# Fitting a helical minibinder to a bacterial methyltransferase

How do you grip a protein surface that is part oily and part charged? This site on a bacterial adenine-specific methyltransferase is made mostly of beta strands and loops, with valines and phenylalanines lying among acidic and basic side chains. A binder has to displace water from that mixed surface and offer suitable chemistry in return.

The target sequence: MKTELTLNVLQTMNTQEYEDIRAAGSDERRELTHAVMRELDAPDNWTMNGEYGSEFGGFFPVQVRFTPAHERFHLALCSPGDVSQVWVLVLVNAGGEPFAVVQVQRRFAPEAVSHSLALAASLDAQGYSVSDIIHILMAEGSQT

The starting binder, 63 residues long: MVQEKVNELISDIFKKKPKTYEEYLKIENKHFEELIKENGDKEDIKEAKAIFKIVARLWFREQ

Here is the predicted structure of the unmutated complex.
């Protein structure tokens, strides 16, 4: 299908739509990824990459990775999987440990994602460790 | 909260360091059963299942 896809499909897709969207080379996946990226503000000097789909074995139709220039850690926004209705933001240290789920959203809330990214960038610039950044981001997510 | 329960699982696997998927599943199932016992919300259960797959993939790092 070459028609523009709305992000709502990620919240409502059936099993067949899920499989079609996440298939290798899917035009729908690419278009949805760009739509997600347009809603997000990456911190200055961080990269935002929607082509990094293999980190989780292609399970998520949309995944967007946010990496500081030093690449000491990254965050990944993962769209709902098969029948799930949640978006998940994960922080992963280089080398894979530590990692944590720092935000869960029942509906796509790009402002909250961008806020967590800005906070992570601020803490990183101040010299906080990855573990401290995780702890602080998790505390912020719990408040709202 | 689903997020809190997921991070409890993550904390437990860092402590126990399961080496096989079978060992991991024993830990995951314990946390899943606690979630069901504490909360009958169908949506929370679906959310937890999806997020637990993330945890498994990060811990074993799919190649």
């Amino acid at each position: 299908m070459k028609t523009e896809l709305t992000l709502n499909v990620l919240q409502t897709m059936n099993t067949q739509e899920y499989e079609d969207i996440r298939a290798a080379g899917s035009d729908e996946r690419r278009e949805l990824t760009h739509a997600v990226m347009r809603e997000l503000d990456a911190p200055d000097n961080w990269t935002m990459n929607g082509e990094y789909g293999s980190e989780f074995g292609g399970f998520f139709p949309v995944q967007v990775r946010f990496t500081p220039a030093h690449e000491r850690f990254h965050l990944a926004l993962c769209s709902p999987g098969d029948v799930s209705q949640v978006w998940v933001l994960v922080l992963v240290n280089a080398g894979g440990e530590p990692f944590a789920v720092v935000q869960v959203q029942r509906r796509f809330a790009p402002e909250a994602v961008s806020h967590s990214l800005a906070l992570a960038a601020s803490l990183d610039a101040q010299g906080y460790s990855v573990s401290d950044i995780i702890h602080i981001l998790m505390a912020e997510g719990s408040q709202t | 909260m689903v997020q809190e329960k997921v991070n409890e699982l993550i904390s437990d696997i860092f402590k126990k360091k399961p080496k096989t998927y079978e060992e991991y599943l024993k830990i995951e199932n314990k946390h899943f059963e606690e979630l069901i016992k504490e909360n009958g919300d169908k949506e929370d259960i679906k959310e937890a299942k999806a997020i637990f797959k993330i945890v498994a993939r990060l811990w074993f790092r799919e190649q």

The binder has three helices and initially meets the target with helices 1 and 3. Each step makes one or more mutations in the current lead, meaning the best design so far. All structures and outcomes come from computational predictions of the interface, not from measurements.

Step 1. Once R61K is introduced, the binder is predicted to be neither tighter nor weaker. Near the end of helix 3, the arginine only grazes target V92, G95 and G96. Lysine instead lies against target E55 and hydrogen bonds to the backbone of S54 and E55. The positive charge finds new partners without a clear benefit, so the starting design remains the current lead.

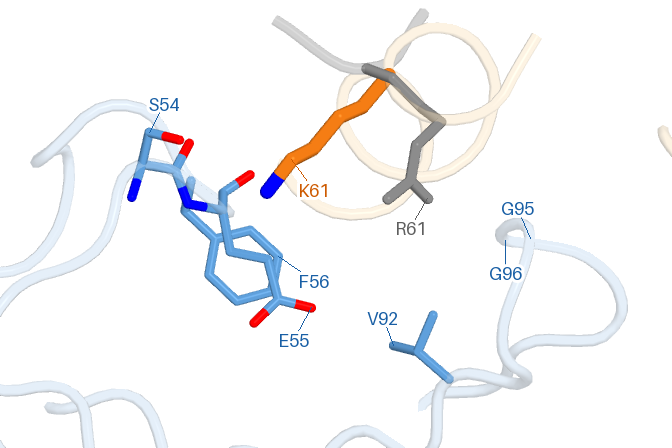
Binder mutation R61K near target S54, E55, V92, G95 and G96, with the old side chain in gray, the new one in orange and target residues in blue. Dashes in these pictures mark polar contacts in a single prediction; a bond that most other predictions lack is treated as absent in the text.

Step 2. Under V6I, the computed affinity hardly moves. This helix 1 position rests on target V101 with either side chain, so isoleucine's extra carbon reaches no new partner. Nearby, binder Q3 shifts its hydrogen bond from the backbone of target V102 to that of V101. The mutation is not kept.

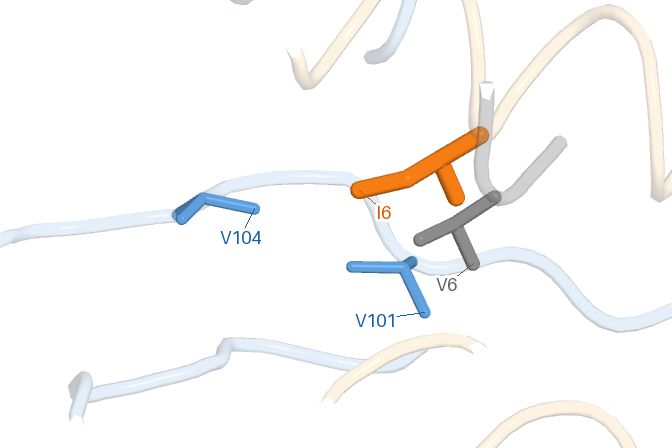
Binder mutation V6I beside target V101 and V104.

Step 3. The predicted effect of N7K, F14K and E47K on binding is detrimental. In helix 1 of the current lead, N7 touches target M138 and F14 covers target E97, P98 and F99. In helix 3, E47 meets target V86 and forms a salt bridge with target R106. The variant cannot be placed reliably on the target. Facing an arginine with lysine and removing an aromatic cover are both plausible costs, but they cannot be separated here. All three mutations are dropped.

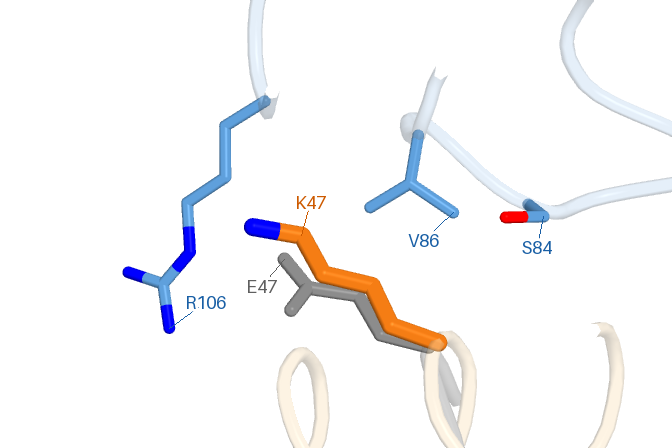
Binder mutation E47K near target S84, V86 and R106, with the variant laid onto the earlier design's pose.

Step 4. In the I51W variant, modelled recognition of the target is poorer. Binder I51, in helix 3, nestles among target V86, V101 and V104, whereas the tryptophan variant has no dependable binding geometry. Tryptophan is also hydrophobic, but its rigid double ring is probably too large for the space between these valines. Isoleucine stays.

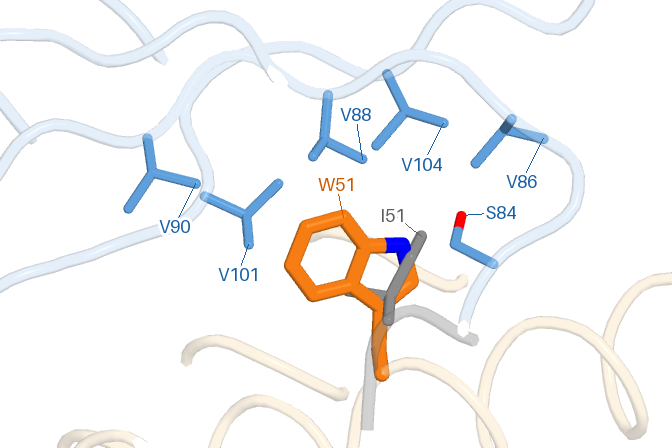
Binder mutation I51W among target V86, V88, V101 and V104.

Step 5. With R57V, the binder is expected to hold the target more avidly. The helix 3 arginine leans on target F56 and hydrogen bonds to its backbone. Valine gives up that bond but touches target F56, F59 and F60, suggesting that nonpolar contact suits this aromatic loop. Binder A50 and I54 also reach target P80. The gain comes even though binder Q3 loses its backbone hydrogen bond and binder R61 approaches the similarly charged target R65. This variant becomes the current lead.

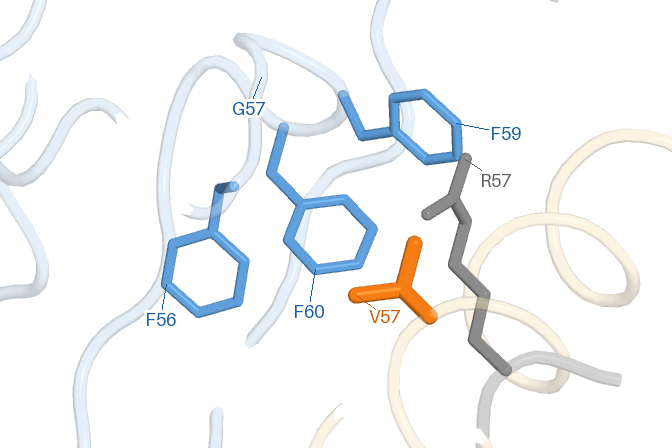
Binder mutation R57V beside target F56, G57, F59 and F60.

Step 6. Once V57Y is introduced, predicted binding is about as tight as before. Tyrosine keeps contact with target F56 and F60 but lets go of F59, and binder R61 loses a salt bridge to target E55. The loop apparently accepts an aromatic ring as well as a small branched side chain. The current lead keeps valine.

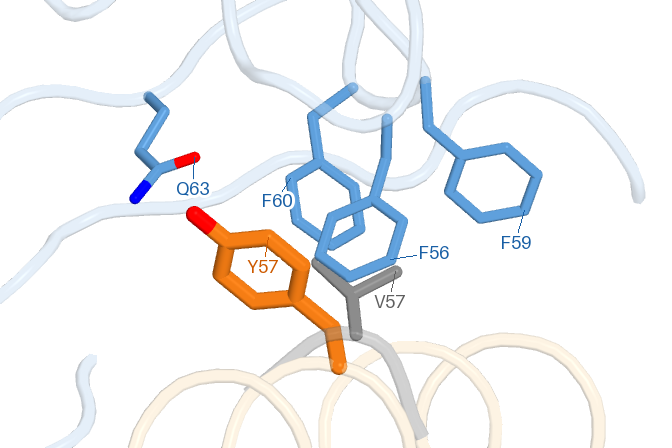
Binder mutation V57Y with target F56, F59, F60 and Q63.

Step 7. Under L58F, the computed affinity moves upward. Leucine at this helix 3 position touches target V90 and F99. Phenylalanine retains both and extends to target A76, C78 and V92, so its broad ring probably covers the nonpolar face of the strands more fully. Elsewhere, binder I10 picks up target A100 and binder W59 picks up target E97, while binder A50 leaves target P80. Binder R61 also no longer crowds target R65. L58F is carried forward.

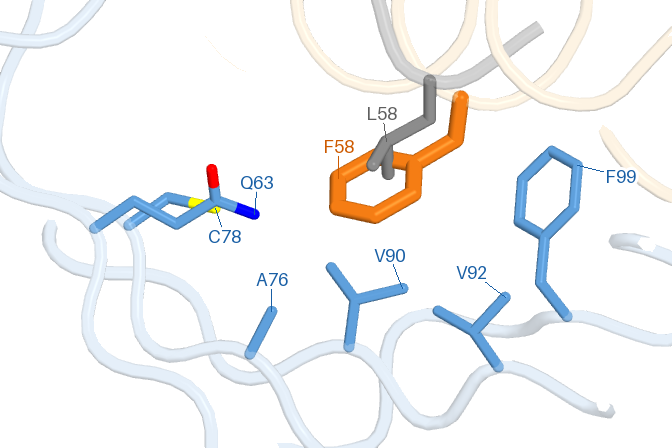
Binder mutation L58F against target A76, C78, V90, V92 and F99.

Step 8. The combined effect of F14M, E43I and V57Y on binding is predicted to be favorable. In helix 1, methionine keeps the phenylalanine's contacts with target P98 and F99 but not E97. In helix 3, position 43 has no lasting target contact before or after, and tyrosine again meets target F56 and F60 without F59. Binder D44 loses its salt bridge to target R106, and binder I51 loses target V88 and V104. These contacts do not explain the gain, and V57Y alone is neutral on the earlier lead in step 6. All three mutations enter the current lead.

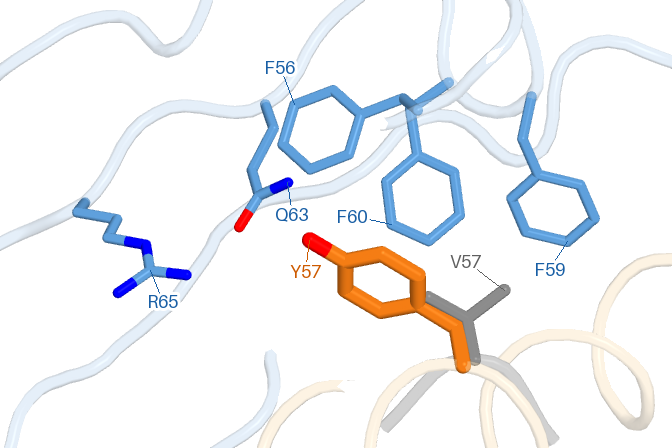
Binder mutation V57Y near target F56, F59, F60, Q63 and R65.

Step 9. In the R61K variant of this newer lead, modelled recognition of the target is essentially unchanged. The arginine now just brushes target F56, and lysine finds no consistent partner. Exchanging one loosely engaged positive side chain for another seems to matter little, and the current lead stands.

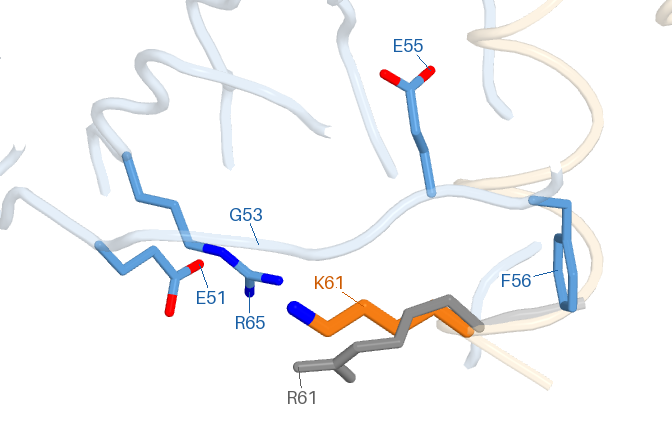
Binder mutation R61K near target E51, E55, F56 and R65.

Step 10. With Q3R, K53Q and E62L, the prediction is that the binder may well hold the target just as before. In helix 1, Q3 touches target V104. Arginine adds target V101, V102 and M138, and hydrogen bonds to the backbone of V102, M138 and G141. In helix 3, K53Q keeps target F59 but gives up a salt bridge to D82, while E62L trades a salt bridge with target R65 for contact with V92 and G96. The gains and losses may cancel, and none of the mutations is kept.

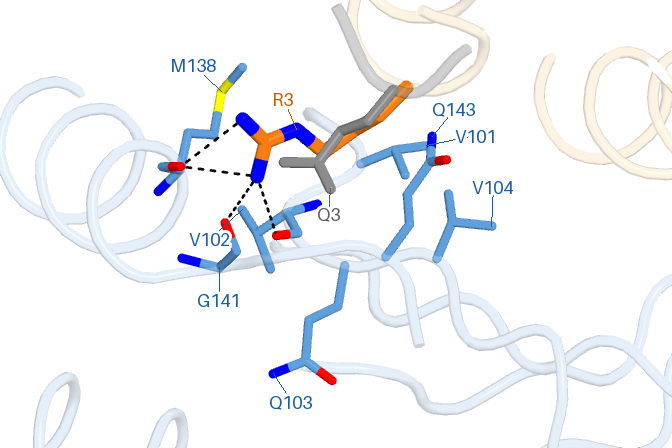
Binder mutation Q3R with target V101, V102, V104, M138 and G141.

Step 11. Once I10E is introduced, the design becomes a far weaker binder in the prediction. Binder I10, in helix 1, sits against target F99 and A100, and the glutamate variant yields no trustworthy arrangement on the target. A carboxylate in this spot would probably have to shed water with no positive partner to compensate. Isoleucine is retained.

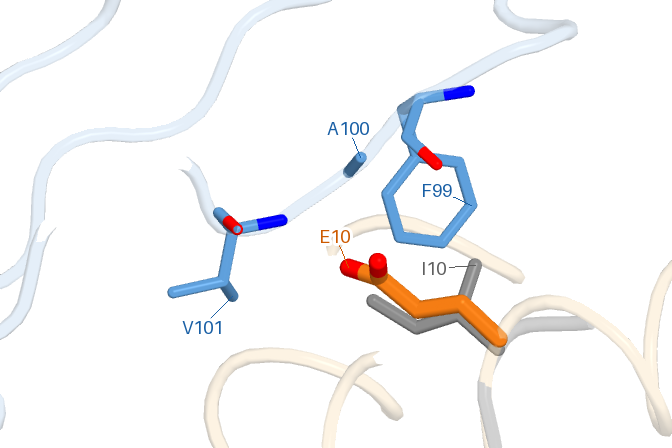
Binder mutation I10E near target F99, A100 and V101, with the variant laid onto the earlier design's pose.

Step 12. Under N7L, E47N and I51T, the computed affinity falls sharply. In the current lead, N7 touches target V101 and M138 and hydrogen bonds to the V101 backbone. Binder E47 pairs with target R106, and both E47 and I51 touch target V86. The variant's placement is uncertain, but leucine cannot make that side-chain hydrogen bond, asparagine has no charge for a salt bridge, and threonine offers less nonpolar surface. Any of these could contribute, and the set is discarded.

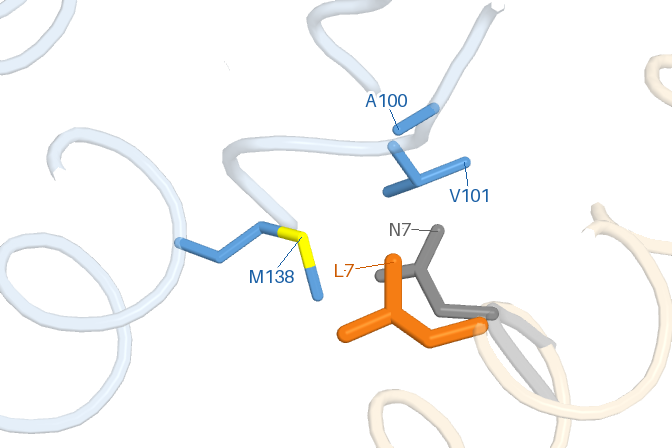
Binder mutation N7L near target A100, V101 and M138, with the variant laid onto the earlier design's pose.

Step 13. The modelled effect of I10T, I54L and Y57M on binding is strongly detrimental. Threonine at position 10 keeps target F99 but loses A100. In helix 3, I54L keeps target F60 and V88 while exchanging P80 for C78, and Y57M adds target F59 to F56 and F60. Binder R61 also settles against target F56. Such modest shifts do not readily explain so large a drop. A cost for polarity at position 10 would agree with step 11, though I10T is not tested alone. The current lead is unchanged.

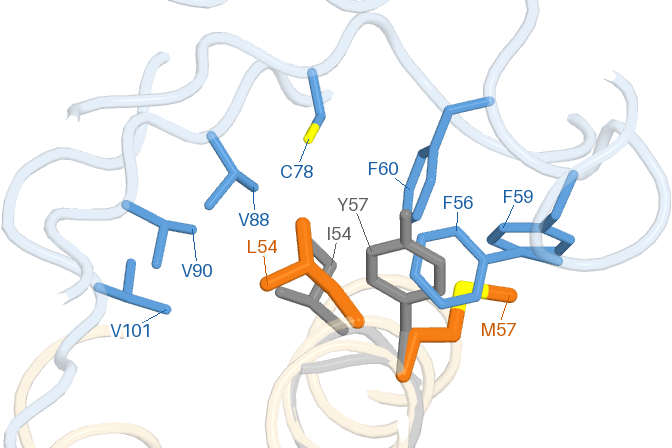
Binder mutations I54L and Y57M with target F56, F59, F60, C78 and V88.

Step 14. In the K53P variant, predicted recognition of the target is intact. Lysine lies along target F59 and forms a salt bridge with D82, whereas proline only skims F59. Proline also tends to disturb helices, so the tolerance is notable and suggests that this salt bridge contributes little. With no clear gain, the mutation is set aside.

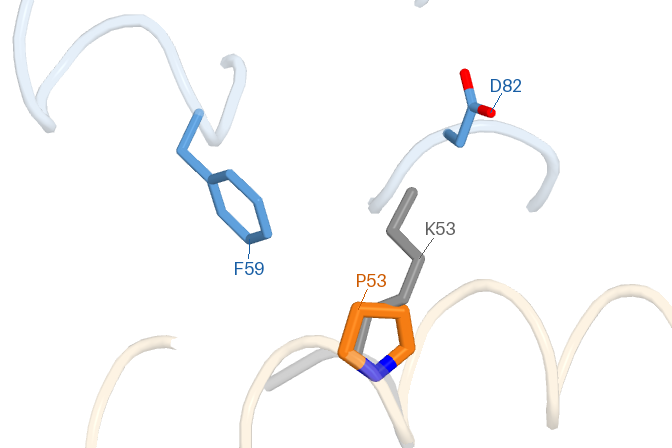
Binder mutation K53P beside target F59 and D82.

Step 15. With F58V, E62S and Q63R, the modelled binder may well engage the target much as before. Valine at position 58 retains target V92 and F99 but loses A76, C78 and V90. Serine at 62 gives up the salt bridge to target R65 and only grazes G95 and G96. At the binder's tail, arginine replaces a faint contact with target G96 and E97 with a salt bridge to E97. That new pairing might offset the losses, but the variant is not adopted.

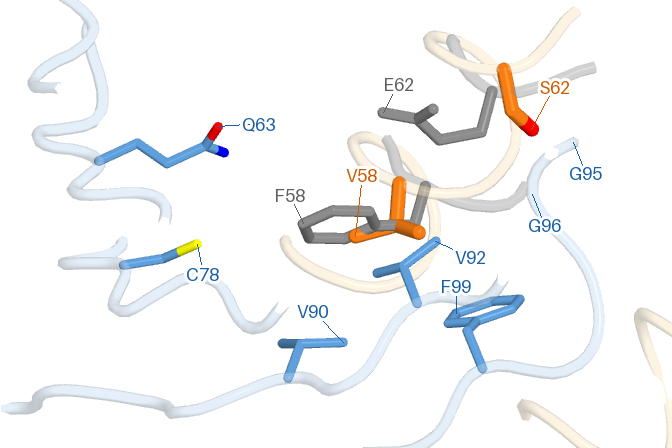
Binder mutations F58V and E62S with target C78, V90, V92, G95, G96 and F99.

Step 16. Once L35F, K53P and R61K are introduced, the design becomes a tighter binder in the prediction. Position 35, in helix 2, makes no sustained target contact with either residue. Proline at 53 gives up target F59 and D82 for light contact with F56, G57 and G58, and lysine at 61 rests more firmly on target F56 than arginine does. Binder Y21 also reaches target F56, binder D44 regains its salt bridge to target R106, and binder I51 regains target V88. K53P and R61K are each neutral alone on the same lead, so L35F or the combination may subtly reseat the helices. All three are kept.

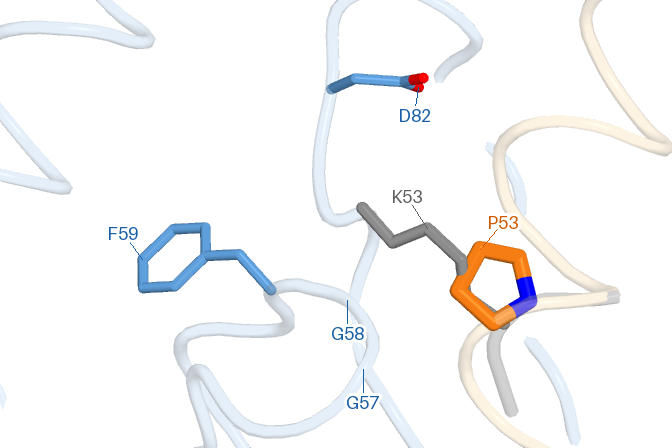
Binder mutation K53P near target G57, G58, F59 and D82.

The design from step 16 is the best overall, with a confidently modelled interface and far better predicted binding than the start. It carries F14M, L35F, E43I, K53P, R57Y, L58F and R61K.

The final sequence: MVQEKVNELISDIMKKKPKTYEEYLKIENKHFEEFIKENGDKIDIKEAKAIFPIVAYFWFKEQ

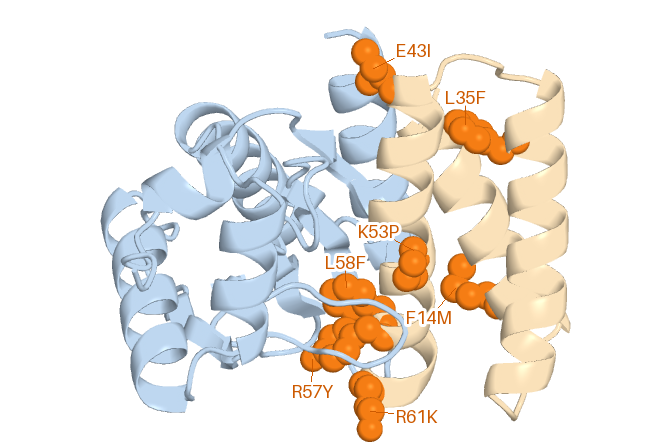
The whole final complex, with the target in pale blue, the binder in pale orange and side chains that differ from the start as orange spheres.

So what does this target want? The predictions favor a well-fitted nonpolar face across its strands. Binder I10 and M14 cover the stretch from target P98 to A100, binder I51 and I54 sit around target V86 and V88, and binder F58 spans the patch from target A76 and C78 to F99. Phenylalanine is preferred to leucine at 58, although valine is tolerated alongside other changes. Against the target's aromatic loop, binder position 57 does well with valine or tyrosine. In the final model, the tyrosine also hydrogen bonds to target Q63 and R65, while binder Y21, A56, F60 and K61 gather around target F56.

Around that center, the favored design has matched polar partners. Binder N7 bonds to the target V101 backbone, binder D44 and E47 pair with target R106, binder E62 with target R65, and binder K17 with target E97. Their individual worth is uncertain, and the salt bridge to target D82 appears dispensable.

The predictions argue against a charged, and possibly any polar, residue at binder position 10, and against tryptophan's bulk at 51. They also favor leaving binder N7 and E47 in place, though that evidence comes only from combined mutations.